A nanobody against a Kingella potus short chain dehydrogenase

A histidine near the end of a helix stands out on this patch of the short chain dehydrogenase from Kingella potus: all three binding loops of the starting 122-residue nanobody touch it. Every structure and binding effect described here is predicted by computer, not measured.

Target sequence: MLVIIGGSGMLFAASQTLTEHSQTQVLLCGRQQARYQAILTAFEHAEFFPFDFSQAKSYAALAEKLNQQTQPISLLAWIHSPYYPHLLKLLDEIKPLLKKAYLVKGTSSNPLPQALMNDFPLTVIQLGKHTSENRWLTHQEISQQVLEAVAGKQAV

Starting nanobody: QVQLQESGGGLVQAGGSLRLSCAASGNVSRIFRTGWYRQAPGKEREFVAGILIFGGTDYADSVKGRFTISRDNAKNTVYLQMNSLKPEDTAVYYCAVNLTFGEFRGRNADYWGQGTQVTVSS

Here is the predicted structure of the unmutated complex.
């Protein structure tokens, strides 16, 4: 199962492409189902889950749903950095099922808690890294960077 | 359904160059990754290079710096530029596609081309 948190705005193109090309069920987490409707209509393996990244109870409800799964979980998150402690608790509660986590991180985000970096199979996708021109990335460029990290190089 | 047609193989002297083409037809919008593989006589087929639909690339260590994978979206064609060719590069080269993301190097592709022979003479 692929879980996407914060995929309805800047990362919408990434969410759509990952959902289209996923072999597994995709869980699209957010406050507004309508923002994902194009994806939900197009792909039967996509499901919406009501989720507010600012509310600890949303993470607990998500952990409960995910712990009903028997398949490995991969997670992609774009969340406001003061709520990283809630993400840490979620990852700890699903740890036996967690295959991989990807955290998109902005240039002005709070530092990651050391436990997030050390205790989980977490990859940080740092936005604005690798720009050769002194400009803002477009939403398409950001989504491409996320797709390359999530679906990119995997040596076996 | 996706159909793949390789071209551009042939005989070349060591140190020479070739460009392989992989033209895709059918449900090409469903392609996530296109890869090149090769099989020398008496050896297992091995990964050479791959390109994601958004341009991310990957190379086998044996070809890094010599081979370049690229894509022309308008033609639905993926290219493998092979420079500084060595006799060890002699193989049948296969184009292959994956419709879904995941580990690619050890995973079977969803569709395969018929292959094109590359022969590098010393």
């Amino acid at each position: 199962m692929l879980v996407i948190i914060g995929g309805s705005g800047m990362l919408f193109a990434a969410s759509q492409t990952l959902t289209e090309h996923s072999q597994t069920q995709v869980l699209l987490c957010g406050r507004q189902q309508a923002r994902y409707q194009a994806i939900l209509t197009a792909f039967e393996h996509a499901e919406f889950f009501p989720f507010d990244f600012s509310q600890a109870k949303s993470y607990a409800a998500l952990a409960e749903k995910l712990n009903q799964q028997t398949q490995p979980i991969s997670l992609l998150a774009w969340i406001h950095s003061p709520y990283y402690p809630h993400l840490l608790k979620l990852l700890d509660e699903i740890k036996p099922l967690l295959k991989k986590a990807y955290l998109v991180k902005g240039t002005s985000s709070n530092p990651l808690p050391q436990a997030l970096m050390n205790d989980f199979p977490l990859t940080v996708i740092q936005l604005g890294k690798h720009t050769s021109e002194n400009r803002w990335l477009t939403h398409q460029e950001i989504s491409q960077q996320v797709l390359e990290a999530v679906a990119g190089k995997q040596a076996v | 359904q996706v159909q793949l047609q390789e071209s551009g193989g042939g005989l070349v002297q060591a140190g020479g160059s070739l460009r392989l083409s992989c033209a895709a037809s059918g449900n090409v919008s469903r392609i996530f990754r296109t890869g090149w593989y090769r099989q020398a006589p008496g050896k297992e087929r091995e990964f050479v290079a791959g390109i994601l639909i958004f341009g991310g690339t990957d190379y086998a260590d044996s070809v890094k710096g010599r081979f370049t994978i690229s894509r022309d979206n308008a033609k639905n064609t993926v290219y493998l530029q092979m420079n500084s060719l060595k006799p060890e590069d002699t193989a049948v080269y296969y184009c292959a596609v994956n419709l879904t993301f995941g580990e690619f190097r050890g995973r079977n592709a969803d569709y395969w081309g018929q292959g094109t022979q590359v022969t590098v003479s010393s």

That histidine is the target's His21. Numbering is sequential along each chain, not an antibody scheme. Each round mutates the baseline, the best design so far. Mutated residues are always the nanobody's, and the residues they contact are the target's.

Round 1. What do Ile31→Glu and Phe32→Pro do in CDR1? Ile31 grazes His21, while Phe32 rests against His21 and Ala151.

Result: Predicted binding is far weaker, with no reliable pose. Losing the aromatic ring may matter, as may the new charge or proline's rigid backbone.

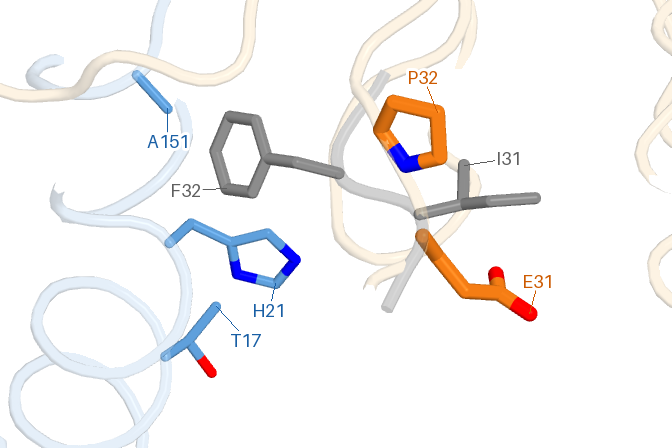
Phe32→Pro and Ile31→Glu, with old side chains gray, new ones orange, and target Thr17, His21 and Ala151 blue. These views use one predicted model apiece and draw its polar contacts as dashes; a bond that most other predictions lack is treated as absent in the text.

Round 2. How do Phe32→Leu, Phe54→Val and Leu99→Tyr fare? Phe32 covers His21, to which Leu99 in CDR3 makes a backbone hydrogen bond. Phe54 in CDR2 contacts Thr17, Gln144 and Leu147.

Result: The variant scores far below the baseline and cannot be placed with confidence. Smaller side chains may not replace the two rings.

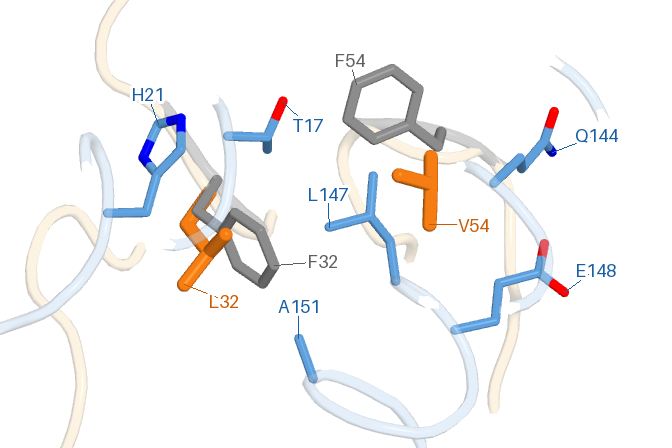
Phe54→Val and Phe32→Leu on the earlier pose, with target His21, Gln144 and Leu147.

Round 3. What about Ile31→Leu and Phe32→Ile, which keep both neighbours of His21 hydrophobic?

Result: Predicted affinity decreases sharply, and no clear pose emerges. Hydrophobicity alone seems insufficient, perhaps because histidine pairs well with a flat ring.

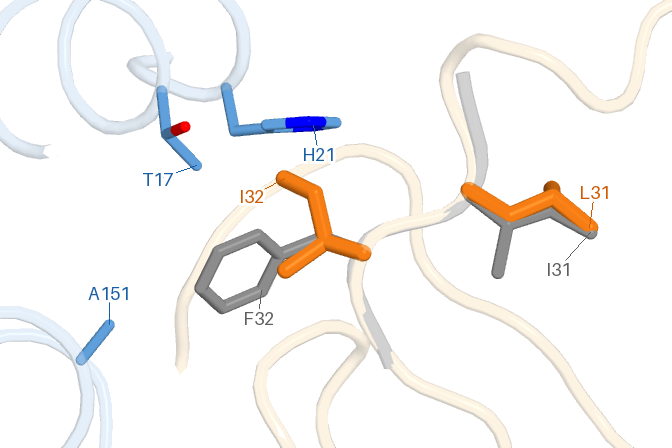
Phe32→Ile and Ile31→Leu on the earlier pose, with target His21 and Ala151.

Round 4. What follows from Thr57→Lys, Leu99→Phe and Arg105→Met? Thr57 has no lasting contact, Leu99 bonds to His21, and Arg105 brushes Ala155.

Result: The modelled interface deteriorates badly, leaving the pose uncertain. As in round 2, a ring at 99 might crowd the loop.

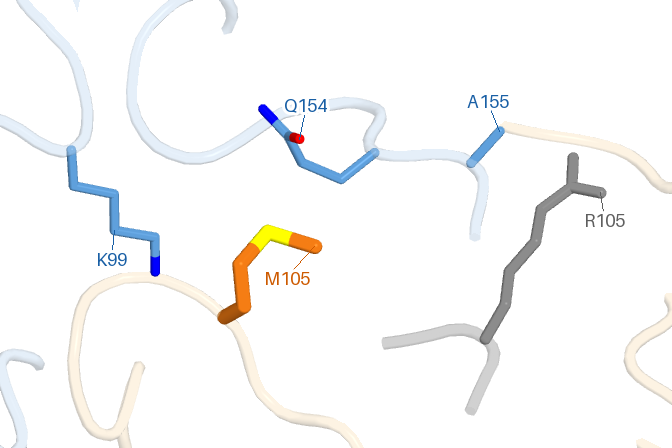
Arg105→Met on the earlier pose, with target Gln154 and Ala155.

Round 5. How about Leu52→Asn, Thr57→Val and Phe101→Leu? The first two contribute little contact, but Phe101 sits among Leu18, His21, Ser22 and Ala151, bonding backbone to backbone with His21.

Result: This scores far below the baseline, without a dependable pose. Leucine may underfill the space that the ring occupies.

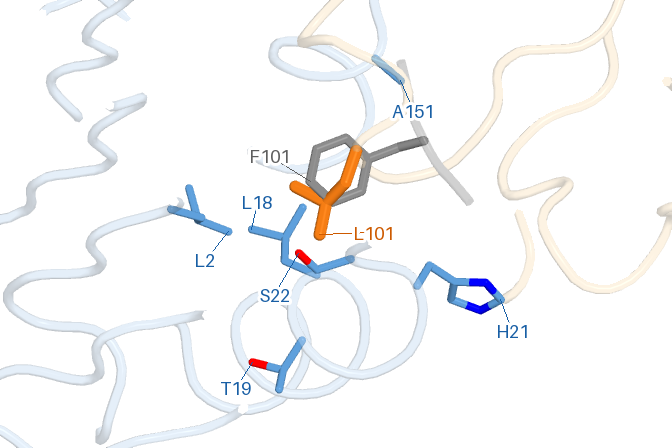
Phe101→Leu with target Leu18, His21, Ser22 and Ala151.

Round 6. What do two added hydroxyls, Gly56→Ser and Phe104→Tyr, change? Gly56 only skims Glu148, and Phe104 skims Ala151 and Gly152.

Result: Predicted affinity increases, and both mutations enter the baseline. Ser56 hydrogen-bonds to Glu148, whereas Tyr104 stays peripheral, so the serine's pairing with a carboxylate is the likelier cause. Nanobody Phe54 trades Thr17 for Glu148, and Ile53 loosens from His21.

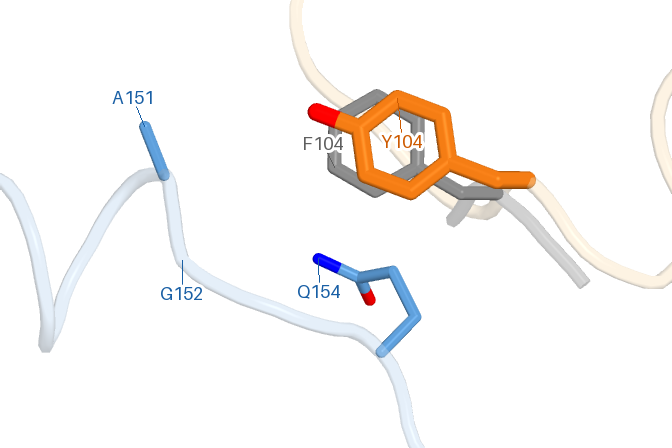
Phe104→Tyr with target Ala151, Gly152 and Gln154.

Round 7. What happens with Ile53→Phe, Thr100→Ser and Phe101→Trp? Ile53 hardly reaches His21, Thr100 lies along His21, Ser22 and Gln23, and Phe101 remains against Leu18 and its neighbours.

Result: The modelled interface improves, and all three are kept. In a shifted pose, Trp101 retains the His21 backbone bond and newly reaches Leu2, Ser74 and Val150, suggesting that its larger ring fills a mostly hydrophobic hollow. Phe53 meets Thr17 and Ser100 keeps a hydrogen bond to Gln23, though Phe54 loses its backbone bond to Gln144.

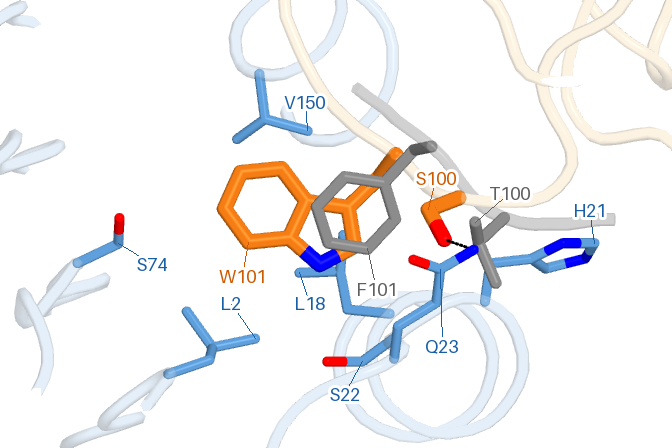
Phe101→Trp and Thr100→Ser with target Leu2, Leu18, Gln23, Ser74 and Val150.

Round 8. Where do Arg30→Ser, Phe54→Ser and Ser56→Pro lead? Arg30 hydrogen-bonds to Glu20 and His21, Phe54 covers Gln144, Leu147 and Glu148, and Ser56 bonds to Glu148 and Lys153.

Result: They are predicted to destabilize the complex severely, and no convincing pose remains. CDR2 probably misses both its ring and its hydroxyl.

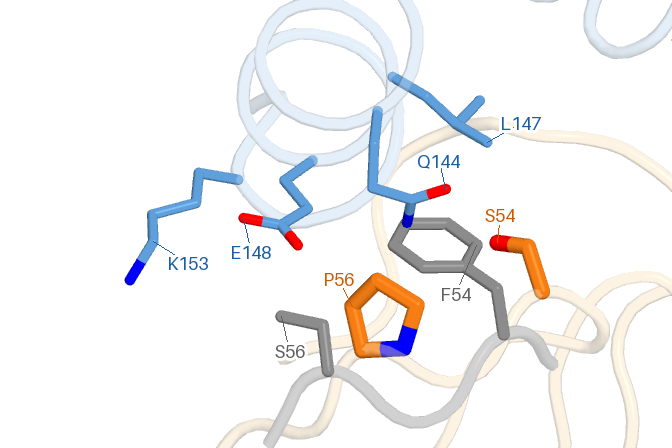
Ser56→Pro and Phe54→Ser with target Gln144, Leu147, Glu148 and Lys153.

Round 9. What of Phe54→Asp, Trp101→Tyr and Tyr104→Phe? These rings occupy the Glu148 helix face, the hollow by Leu18, and the surface of Ala151, respectively.

Result: Predicted binding is much weaker, with the placement unresolved. Aspartate could repel Glu148, and tyrosine may fill the hollow less well.

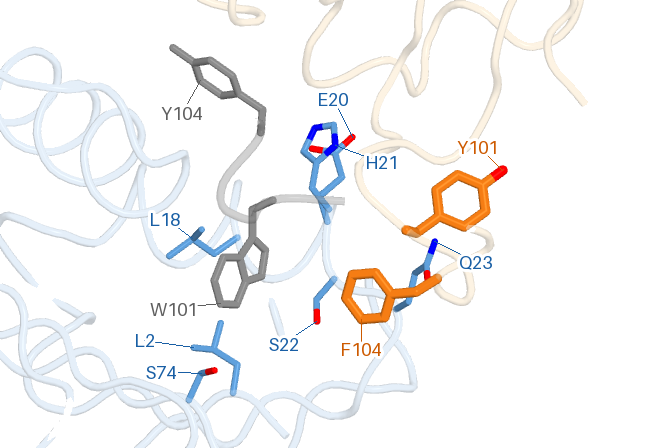
Trp101→Tyr and Tyr104→Phe on the earlier pose, with target Leu2, Leu18 and His21.

Round 10. How do Phe54→Lys and Ser56→Ile perform, replacing two residues that contact Glu148?

Result: The pair scores far below the baseline and yields no trustworthy pose. A possible salt bridge apparently cannot offset the lost ring and hydrogen bonds.

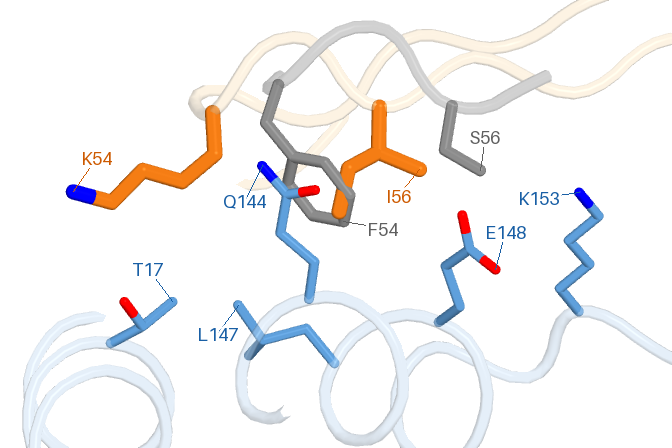
Ser56→Ile and Phe54→Lys with target Leu147, Glu148 and Lys153.

Round 11. What comes of Leu99→Thr, Tyr104→Phe and Gly106→Ser? Leu99's backbone bonds to His21, Tyr104 leans on Ala151, and Gly106 has no regular partner.

Result: Predicted binding is far stronger, making this the baseline. Thr99 keeps the His21 bond, Phe104 adds a backbone-to-backbone bond with Ala151, and Ser106 stays clear. Nanobody Arg105 gains a bond to Gly152's backbone, while Phe32 and Phe53 reach Leu147. CDR3 may be better seated, but no single mutation can take the credit.

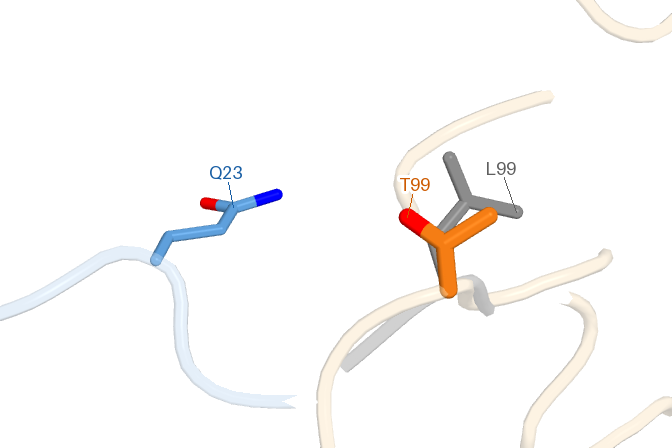
Leu99→Thr with target Gln23.

Round 12. What do Arg30→Ser, Asn98→Lys and Arg105→Tyr bring? Arg30 bonds to Glu20 and His21, Asn98 lacks a steady contact, and Arg105 bonds to Gly152 and Gln154.

Result: The modelled interface deteriorates greatly. The pose moves, Tyr105 lies against Ala155 and Val156, and both arginines' hydrogen bonds vanish, along with Ser56's bond to Lys153. The new packing seems a poor exchange.

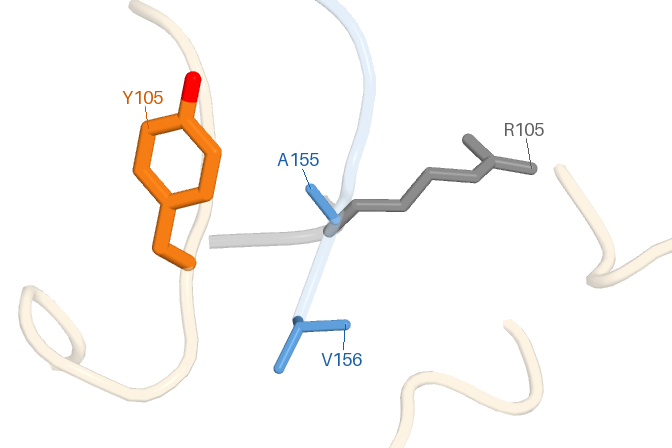
Arg105→Tyr, with the old binder laid onto the new pose, beside target Ala155 and Val156.

Round 13. How do Ser56→Gly, Trp101→Thr and Phe104→Tyr compare? The old residues engage Glu148 and Lys153, the hollow, and Ala151, respectively.

Result: Predicted affinity decreases steeply, with no settled pose. Threonine is probably too small for the hollow, and glycine lacks serine's hydroxyl.

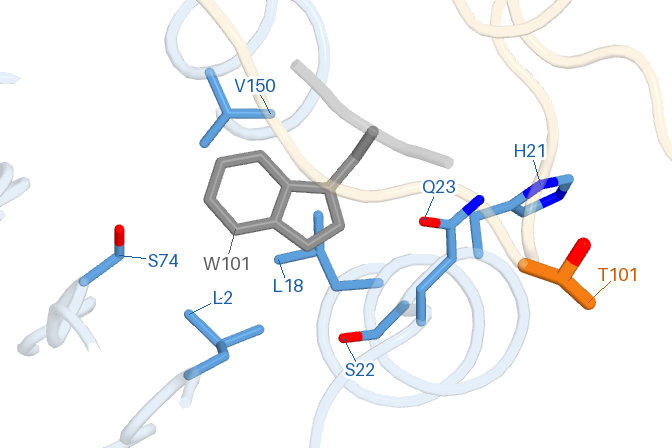
Trp101→Thr on the earlier pose, with target Leu2, Leu18, Ser74 and Val150.

Round 14. What about Leu52→Phe, Ser56→Gly and Trp101→Phe? Leu52 rests on Glu148 and Ala151, Ser56 also engages Glu148, and Trp101 occupies the hollow.

Result: The variant scores far below the baseline, its pose in doubt. Gly56 and Phe101 are tolerated in the starting design, so crowding at 52 may compound the lost contacts.

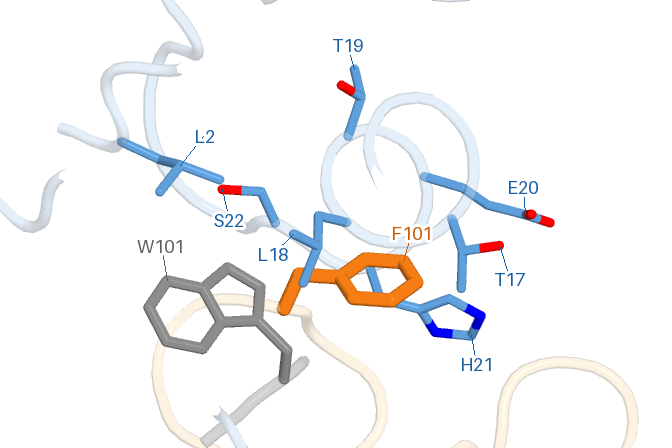
Trp101→Phe on the earlier pose, with target Leu2, Leu18 and His21.

Round 15. What is the effect of Arg30→Ser and Arg107→Leu? Arg30 bonds to Glu20's backbone and to His21, while Arg107 has no persistent contact.

Result: Predicted binding is about unchanged, and the baseline stays. Ser30 keeps the backbone bond to His21, so the lost Glu20 bond appears dispensable.

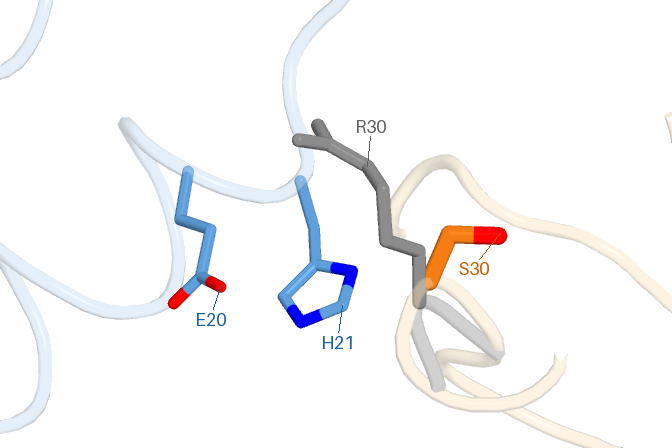
Arg30→Ser with target Glu20 and His21.

Round 16. How does CDR2 respond to Leu52→Ile, Phe54→Leu and Thr57→Ala? Leu52 and Phe54 both contact Glu148, and Thr57's backbone bonds to Lys153.

Result: These are predicted to destabilize the complex greatly, leaving no reliable pose. The helix face may need a flat ring, though the other mutations could contribute.

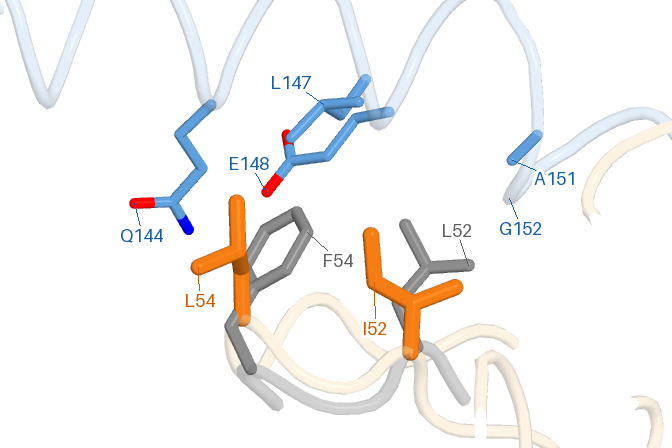
Phe54→Leu and Leu52→Ile with target Gln144, Leu147, Glu148 and Ala151.

Round 17. What do Arg30→Ser and Arg105→Tyr do by themselves? Arg30 holds Glu20 and His21, and Arg105 holds Gly152 and Gln154.

Result: Predicted binding is far weaker, and the pose is uncertain. Since Ser30 is tolerated in round 15, Tyr105 is the likely cause, presumably because it cannot reproduce arginine's hydrogen bonds.

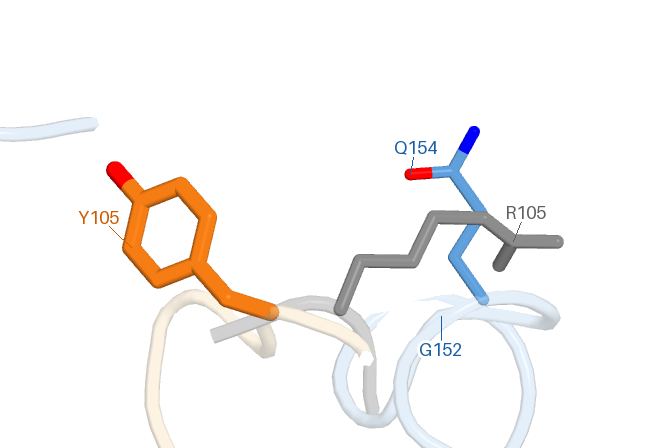
Arg105→Tyr with target Gly152 and Gln154.

The best design comes from round 11 and scores far above the start, with a confidently modelled interface. It carries Ile53→Phe, Gly56→Ser, Leu99→Thr, Thr100→Ser, Phe101→Trp and Gly106→Ser, with position 104 back to phenylalanine.

Final nanobody: QVQLQESGGGLVQAGGSLRLSCAASGNVSRIFRTGWYRQAPGKEREFVAGILFFGSTDYADSVKGRFTISRDNAKNTVYLQMNSLKPEDTAVYYCAVNTSWGEFRSRNADYWGQGTQVTVSS

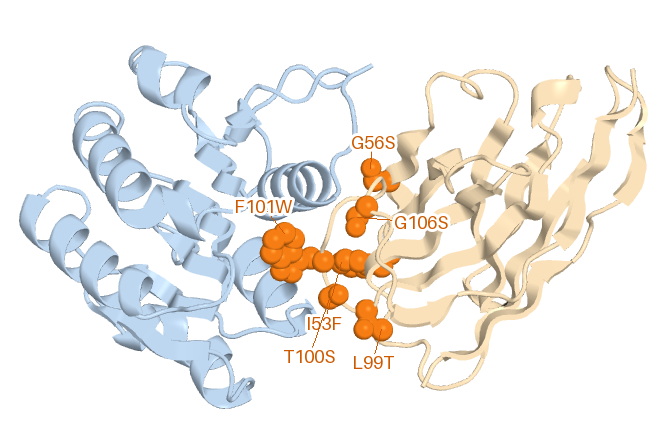
The whole final complex, with the target pale blue, the nanobody pale orange and side chains that differ from the start as orange spheres.

Against this target, the predictions favor aromatic rings bordered by hydrogen bonds. Nanobody Trp101 fills the hollow lined by target Leu2, Leu18 and Val150, while Phe32, Phe53 and Phe54 cover the helices bearing target His21 and Leu147. At the edge, they favor a small hydroxyl at 56 for target Glu148 and Lys153, and arginine at 105 for Gly152 and Gln154. Backbone bonds from nanobody positions 30, 99 and 101 to His21, and from Phe104 to Ala151, complete the site.

The predictions disfavor removing the rings at 32 and 54, shrinking 101, putting a ring at 99 or replacing Arg105. Because the mutations come in groups, each of these preferences remains an inference.